The target is large ribosomal subunit protein bL17 from Pelobacter propionicus, and the binder is a helical miniprotein of 93 residues.

Target sequence: MRHLKSGRRLGRKTSHREAMFRNMVTSLFAHEKITTTDAKAKEIRSVAEKMITLGKRGDLHSTRIAAAFIREKSVVTKLFSTIAPRYKERAGGYTRIIKVGSRNGDAAPMSIIELVEEEFTPKASRA

Starting binder: DELEDDFYNLIMILYVIYKREGSVDFLEEAAEYLTEFISKDKLKAFRDFVLEQIEDNEEEIKENGSDEEDEKMLKFLKYLYKILEKILKERDQ

Co-folded model of the target and the binder:
Amino acid sequence: MRHLKSGRRLGRKTSHREAMFRNMVTSLFAHEKITTTDAKAKEIRSVAEKMITLGKRGDLHSTRIAAAFIREKSVVTKLFSTIAPRYKERAGGYTRIIKVGSRNGDAAPMSIIELVEEEFTPKASRA
Amino acid sequence: DELEDDFYNLIMILYVIYKREGSVDFLEEAAEYLTEFISKDKLKAFRDFVLEQIEDNEEEIKENGSDEEDEKMLKFLKYLYKILEKILKERDQ
């Protein structure tokens, strides 16, 4: 049984989060790793991996869809021509989150989110 | 929960795409592409989550009024719900 907590409207929060996620995902693809809070790293992971899945498909429609979300054309180009081809043989797990301690002052837990470049070891099949 | 966060983020991606292009046809294409590898059971859960967002927004609008942004979001969610119903029906084939 599930009910949303009181008072939250999806629309008002969606606009605020939109700018943050577009900027962070653009930065992640441009630099291939970023440092942010643990909470933000977890939030952008699913968005980034959906964009990589579009890049793996690689057709014109996928490019148009990705370009509607990612603001910088050079980043879209990098996603489709450089980043996504790395993951042709992989069904997921294109990013990893590494905890790197707390930030001074406010003690916010910090992580690096980065694109996986090393050989992926598939999880053993469970029958 | 993590599943609801994933659904929320998928709605956000689709809403950005819809607002930028302004086309229900393009929204449908984007939804088909972004849900292509989602299981049928998970896609049903996503559709139900979208319906919950519609109902919650309508209730909040009834109680607290609406502005232009609220109405745009609600209209989008209703389009998305219909699109997800269509995708699910096609996958039953």

The site combines a nonpolar surface, including target Phe21, Val47, Leu54, Ile65 and Phe69, with a largely basic rim and a loop carrying Leu10 and Arg12. The binder's first two helices cover the helical part of the site, while its third and fourth reach the loop. All structures and binding outcomes here are computational predictions, and none has been measured.

The first variant, E60D in helix 3, is predicted to leave binding about the same. Binder Glu60 rests against target Arg9, whereas the shorter Asp60 forms a salt bridge with target Lys5 and touches Arg8. Elsewhere, binder Asp6 loses its bonds to target Ser46 and Lys50, so the gains and losses may cancel. The starting sequence remains the working design.

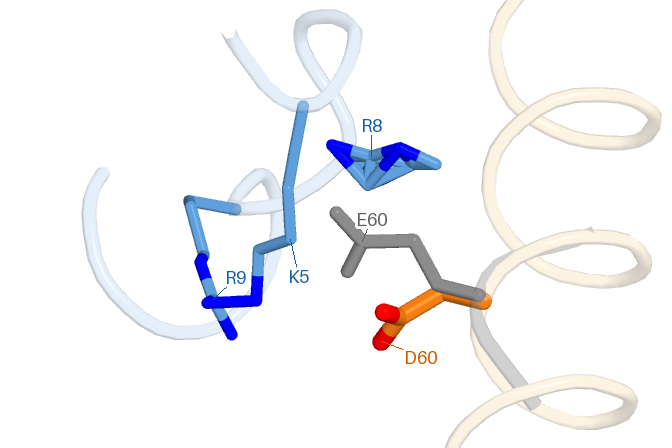
E60D near target Lys5, Arg8 and Arg9, with the old binder overlaid on the new pose, the old side chain gray, the new one orange and target residues blue. These views use one predicted model apiece and draw its polar contacts as dashes; the discussion ignores those that don't recur across predictions.

D70T, in helix 4, also makes little difference to predicted binding and is not kept. Binder Asp70 pairs with target Arg9 and Arg12, while the neutral threonine only grazes Arg12. These salt bridges may contribute little, or new contacts at the binder's N-terminus may make up for them.

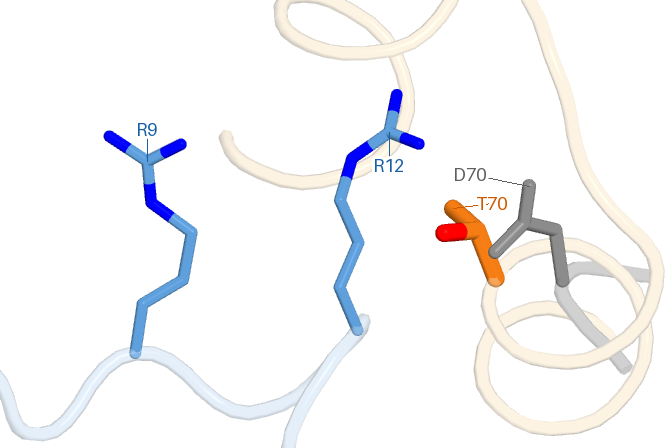
D70T beside target Arg9 and Arg12.

M12I, in helix 1, is predicted to strengthen binding. Binder Met12 lies against target Thr14, Glu18, Phe21 and Phe69. Isoleucine keeps Glu18 and Phe21, gives up the others and adds Arg17, and binder Asn9 and Tyr15 now reach target Phe21 and Glu18, respectively. A compact, less flexible hydrophobic side chain may seat this helix better. M12I enters the working design.

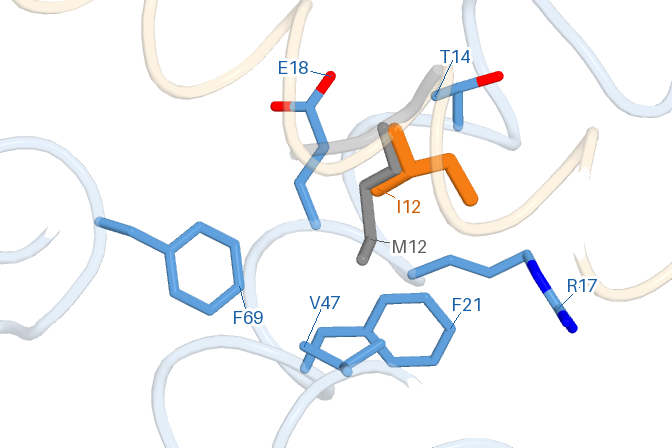
M12I among target Thr14, Arg17, Glu18, Phe21, Val47 and Phe69.

With N9Y, one helical turn away, predicted binding weakens. Binder Asn9 touches target Phe21 and hydrogen-bonds to the backbone of Glu43. Tyrosine spreads across target Phe21, Glu43, Ser46 and Val47 and bonds to Arg8, but binder Ile12 loses target Glu18, and binder Tyr33 loses packing against target Leu54 and Asp59. The large ring may make room for itself at the expense of the wider interface, and Asn9 stays.

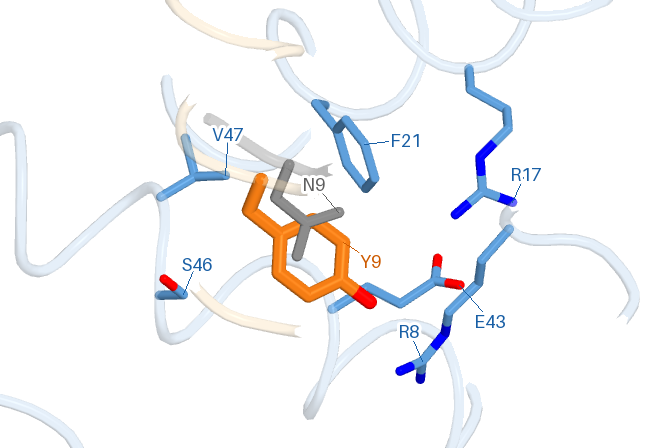
N9Y with target Arg8, Arg17, Phe21, Glu43, Ser46 and Val47.

The combination L3E+R20Q+E60D strengthens predicted binding. In helix 1, binder Gln20 keeps the contact that Arg20 makes with target Ala68 while removing a positive charge next to target Arg22. Binder position 3 has no stable contact before or after, and the acid at position 60 moves its salt bridge from target Arg8 to Arg9. Relief of repulsion is plausible, as is a benefit from more negative charge facing a basic target. E60D alone is neutral in the starting design, and no single mutation can be credited here. All three are carried forward.

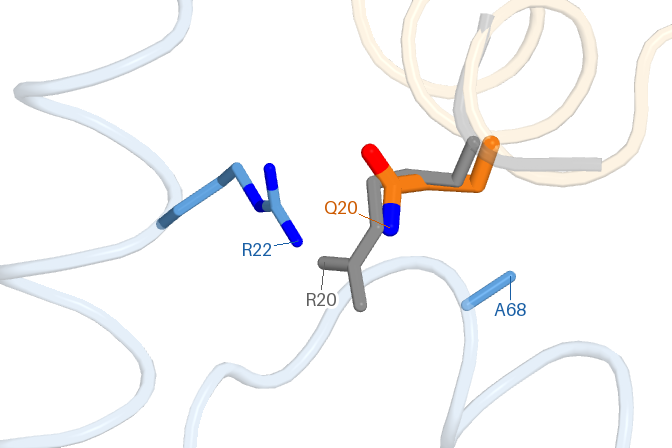
R20Q next to target Arg22 and Ala68.

N9I+F37P is predicted to strengthen binding greatly. Binder Asn9, which in the working design hydrogen-bonds to target Arg17 and the Glu43 backbone, gives way to an isoleucine nestled against Phe21, Glu43, Ser46 and Val47. Binder Ile13 also regains target Met51. In the loop after helix 2, Pro37 keeps only a trace of the contact Phe37 makes with target Thr53.

Isoleucine meets much the same surface as tyrosine at position 9, which suggests that a compact nonpolar shape suits this patch better than a large ring. Proline may also help by stiffening the loop, and the two effects are not separated. Both mutations join the working design.

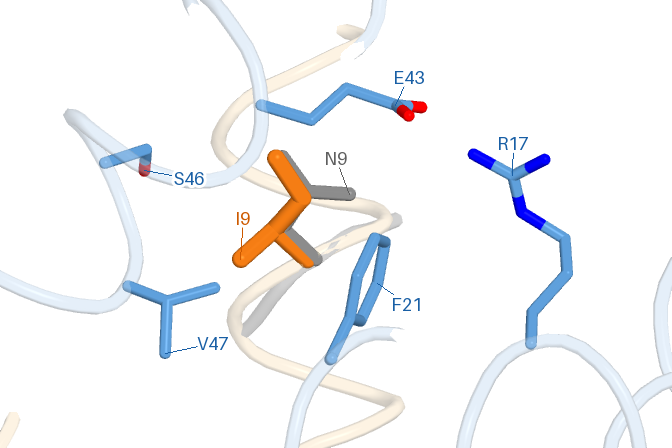
N9I among target Arg17, Phe21, Glu43, Ser46 and Val47.

Predicted binding holds steady with E29H+E36Q, both in helix 2. Binder Glu29 touches and hydrogen-bonds to target His61, whereas His29 merely brushes Ile65. Binder position 36 has only a marginal contact with target Arg57 as either acid or amide, so there seems little to lose there. The pair is set aside.

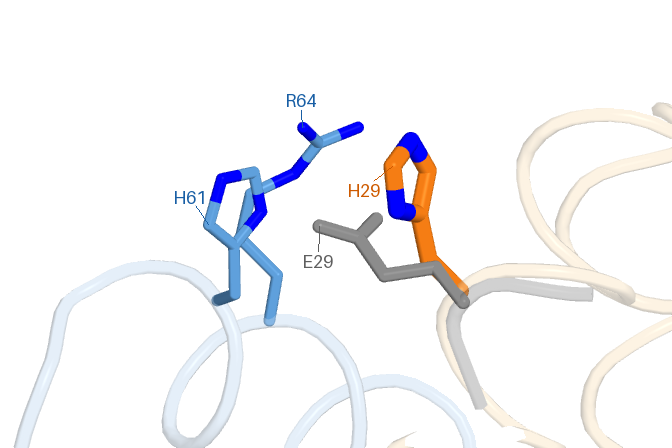
E29H near target His61 and Arg64.

Y15K, in helix 1, yields no clear change in predicted binding. Binder Tyr15 leans on target Glu18, and lysine replaces this with a salt bridge to Glu18 and a hydrogen bond to Thr14. The cost of desolvating and ordering a lysine may offset those bonds, as may lost contacts such as binder Tyr33 with target Leu54. The working design keeps Tyr15.

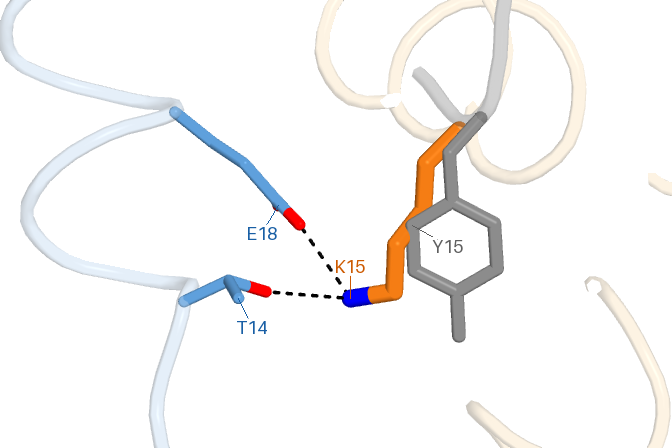
Y15K beside target Thr14 and Glu18.

E29I is predicted to strengthen binding slightly. The isoleucine cannot make the hydrogen bond that binder Glu29 forms with target His61, but it still lies against that residue, and binder Ile17 gains contact with target Ile65. Unlike histidine in the earlier pair, it preserves the His61 contact, and its nonpolar surface may suit this edge of the hydrophobic patch. E29I is adopted.

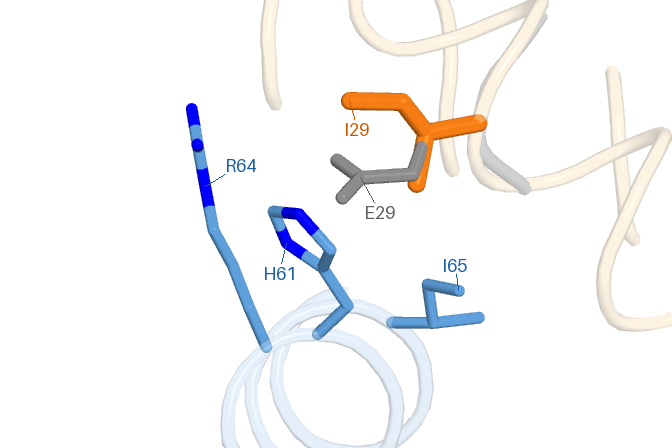
E29I with target His61, Arg64 and Ile65.

N57L+M73N, in helices 3 and 4, leaves predicted binding essentially unchanged. Binder Asn57 scarcely reaches target Leu10, and Leu57 finds no lasting partner. Binder Met73 spans target Leu10, Gly11 and Thr14, of which the shorter asparagine keeps only Leu10. New contacts from the binder's N-terminus to target Arg2 and Arg8 may compensate. Neither mutation is retained.

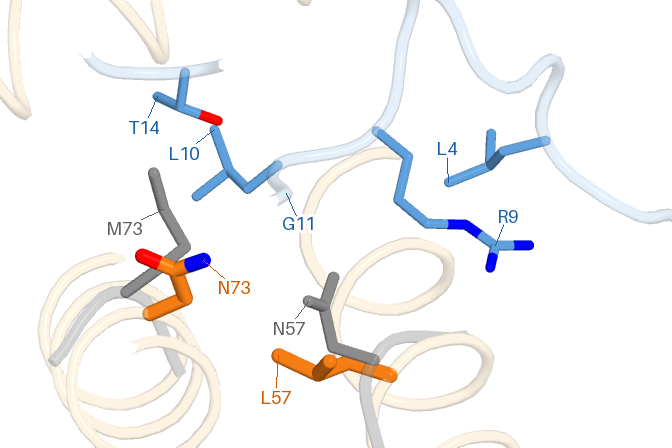
M73N and N57L near target Leu4, Arg9, Leu10, Gly11 and Thr14.

For E21K+D70S+M73N, the prediction is again about level with the working design. In helix 1, binder Lys21 turns a salt bridge with target Arg64 into a meeting of like charges. Binder Ser70 drops the hold of Asp70 on target Arg12, and Asn73 only skims target Leu10 and Gly11. Although binder Glu4 gains a salt bridge with target Arg8, the contacts do not readily explain why so much loss is tolerated. The variant is not carried forward.

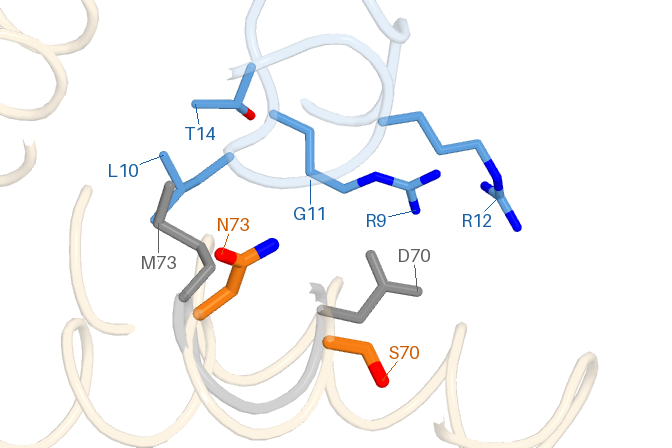
M73N and D70S alongside target Arg9, Leu10, Gly11, Arg12 and Thr14.

L34F, in helix 2, is predicted to weaken binding sharply. Binder Leu34 sits against target Leu54, but Phe34 makes only a glancing contact with Arg57, and the binder takes a different pose. The likely reading is that the aromatic ring does not fit the space leucine fills, even though both are hydrophobic. Leu34 stays.

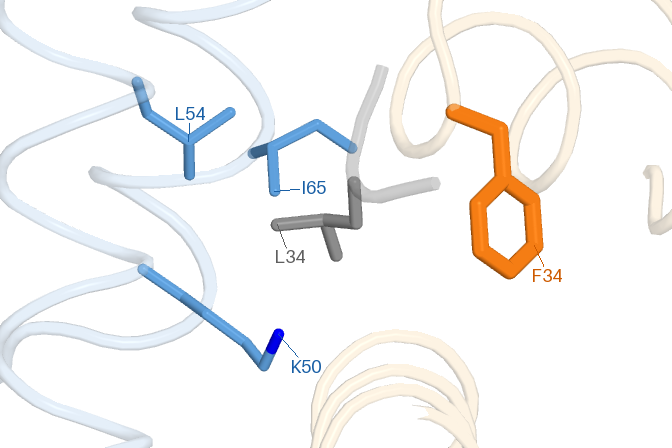
L34F with target Lys50, Leu54 and Ile65.

On its own, D70S has no appreciable effect on predicted binding. The salt bridge and hydrogen bond from binder Asp70 to target Arg12 give way to a bond between the backbones of binder Ser70 and target Gly11. Acidic residues at the binder's N-terminus meanwhile pair with target Arg2 and Arg45. As with threonine, the charge at position 70 appears replaceable, but the working design keeps Asp70.

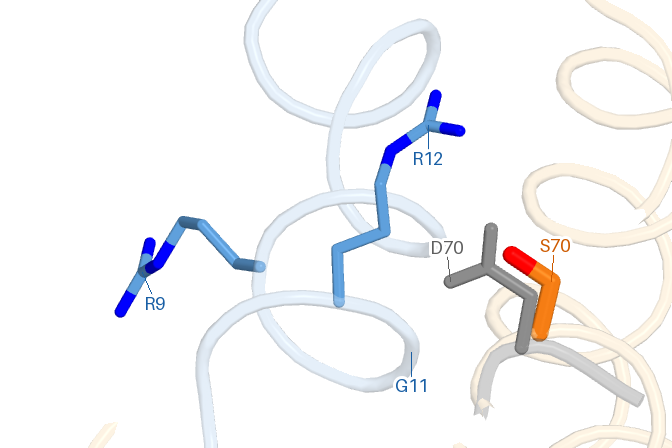
D70S near target Arg9, Gly11 and Arg12.

F49Y, in helix 3, is predicted neither to strengthen nor to weaken binding. Neither ring makes a persistent contact with the target, which probably explains why the added hydroxyl matters little, even with a new salt bridge between binder Glu52 and target Arg2. Phe49 is kept.

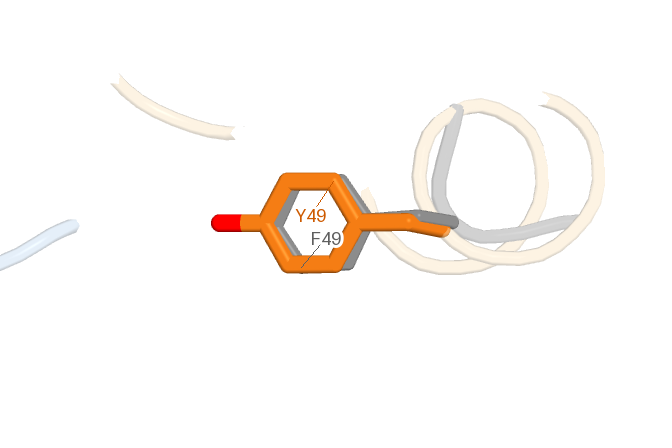
F49Y in the binder, with no target residue close enough to be drawn.

The best design overall is the working design carrying L3E+N9I+M12I+R20Q+E29I+F37P+E60D. It is predicted to bind far more strongly than the starting sequence, and its interface is modelled with confidence.

Final binder: DEEEDDFYILIIILYVIYKQEGSVDFLEIAAEYLTEPISKDKLKAFRDFVLEQIEDNEEDIKENGSDEEDEKMLKFLKYLYKILEKILKERDQ

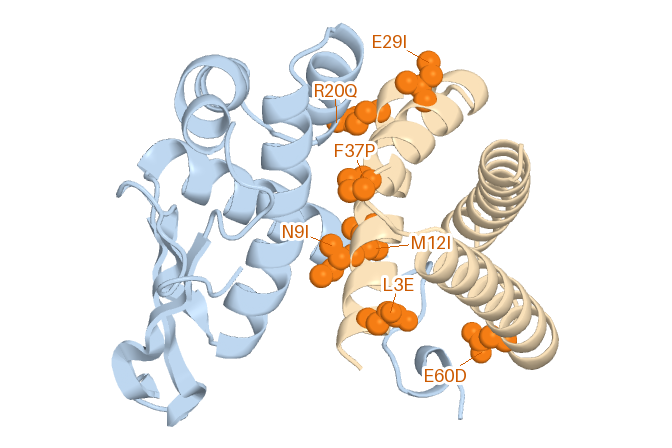
The whole final complex, with the target pale blue, the binder pale orange and side chains that differ from the start as orange spheres.

Against this target, the predictions favor a helix 1 face of compact, branched hydrophobic residues, with binder Ile9, Ile12, Ile13, Val16 and Ile17 covering target Phe21, Val47, Met51, Ile65, Ala68 and Phe69. Helix 2 extends that surface, placing binder Phe26, Ala30, Tyr33 and Leu34 over target Leu54 and Ile65, and binder Ile29 adds a slight benefit beside target His61. The gains at positions 12 and 29 come from single mutations, while Ile9 and Pro37 are supported only as a pair.

At the rim, the favored design matches binder Asp6 to target Lys50 and binder Lys19 to target Glu18. It also has neutral Gln20 in place of an arginine near target Arg22, a choice tested only alongside Glu3 and Asp60. Binder positions 15, 70 and 73 tolerate the polar replacements tried, and extra salt bridges do not reliably improve predicted binding. What the predictions disfavor is aromatic bulk at binder positions 9 and 34, where medium-sized aliphatic side chains fare best.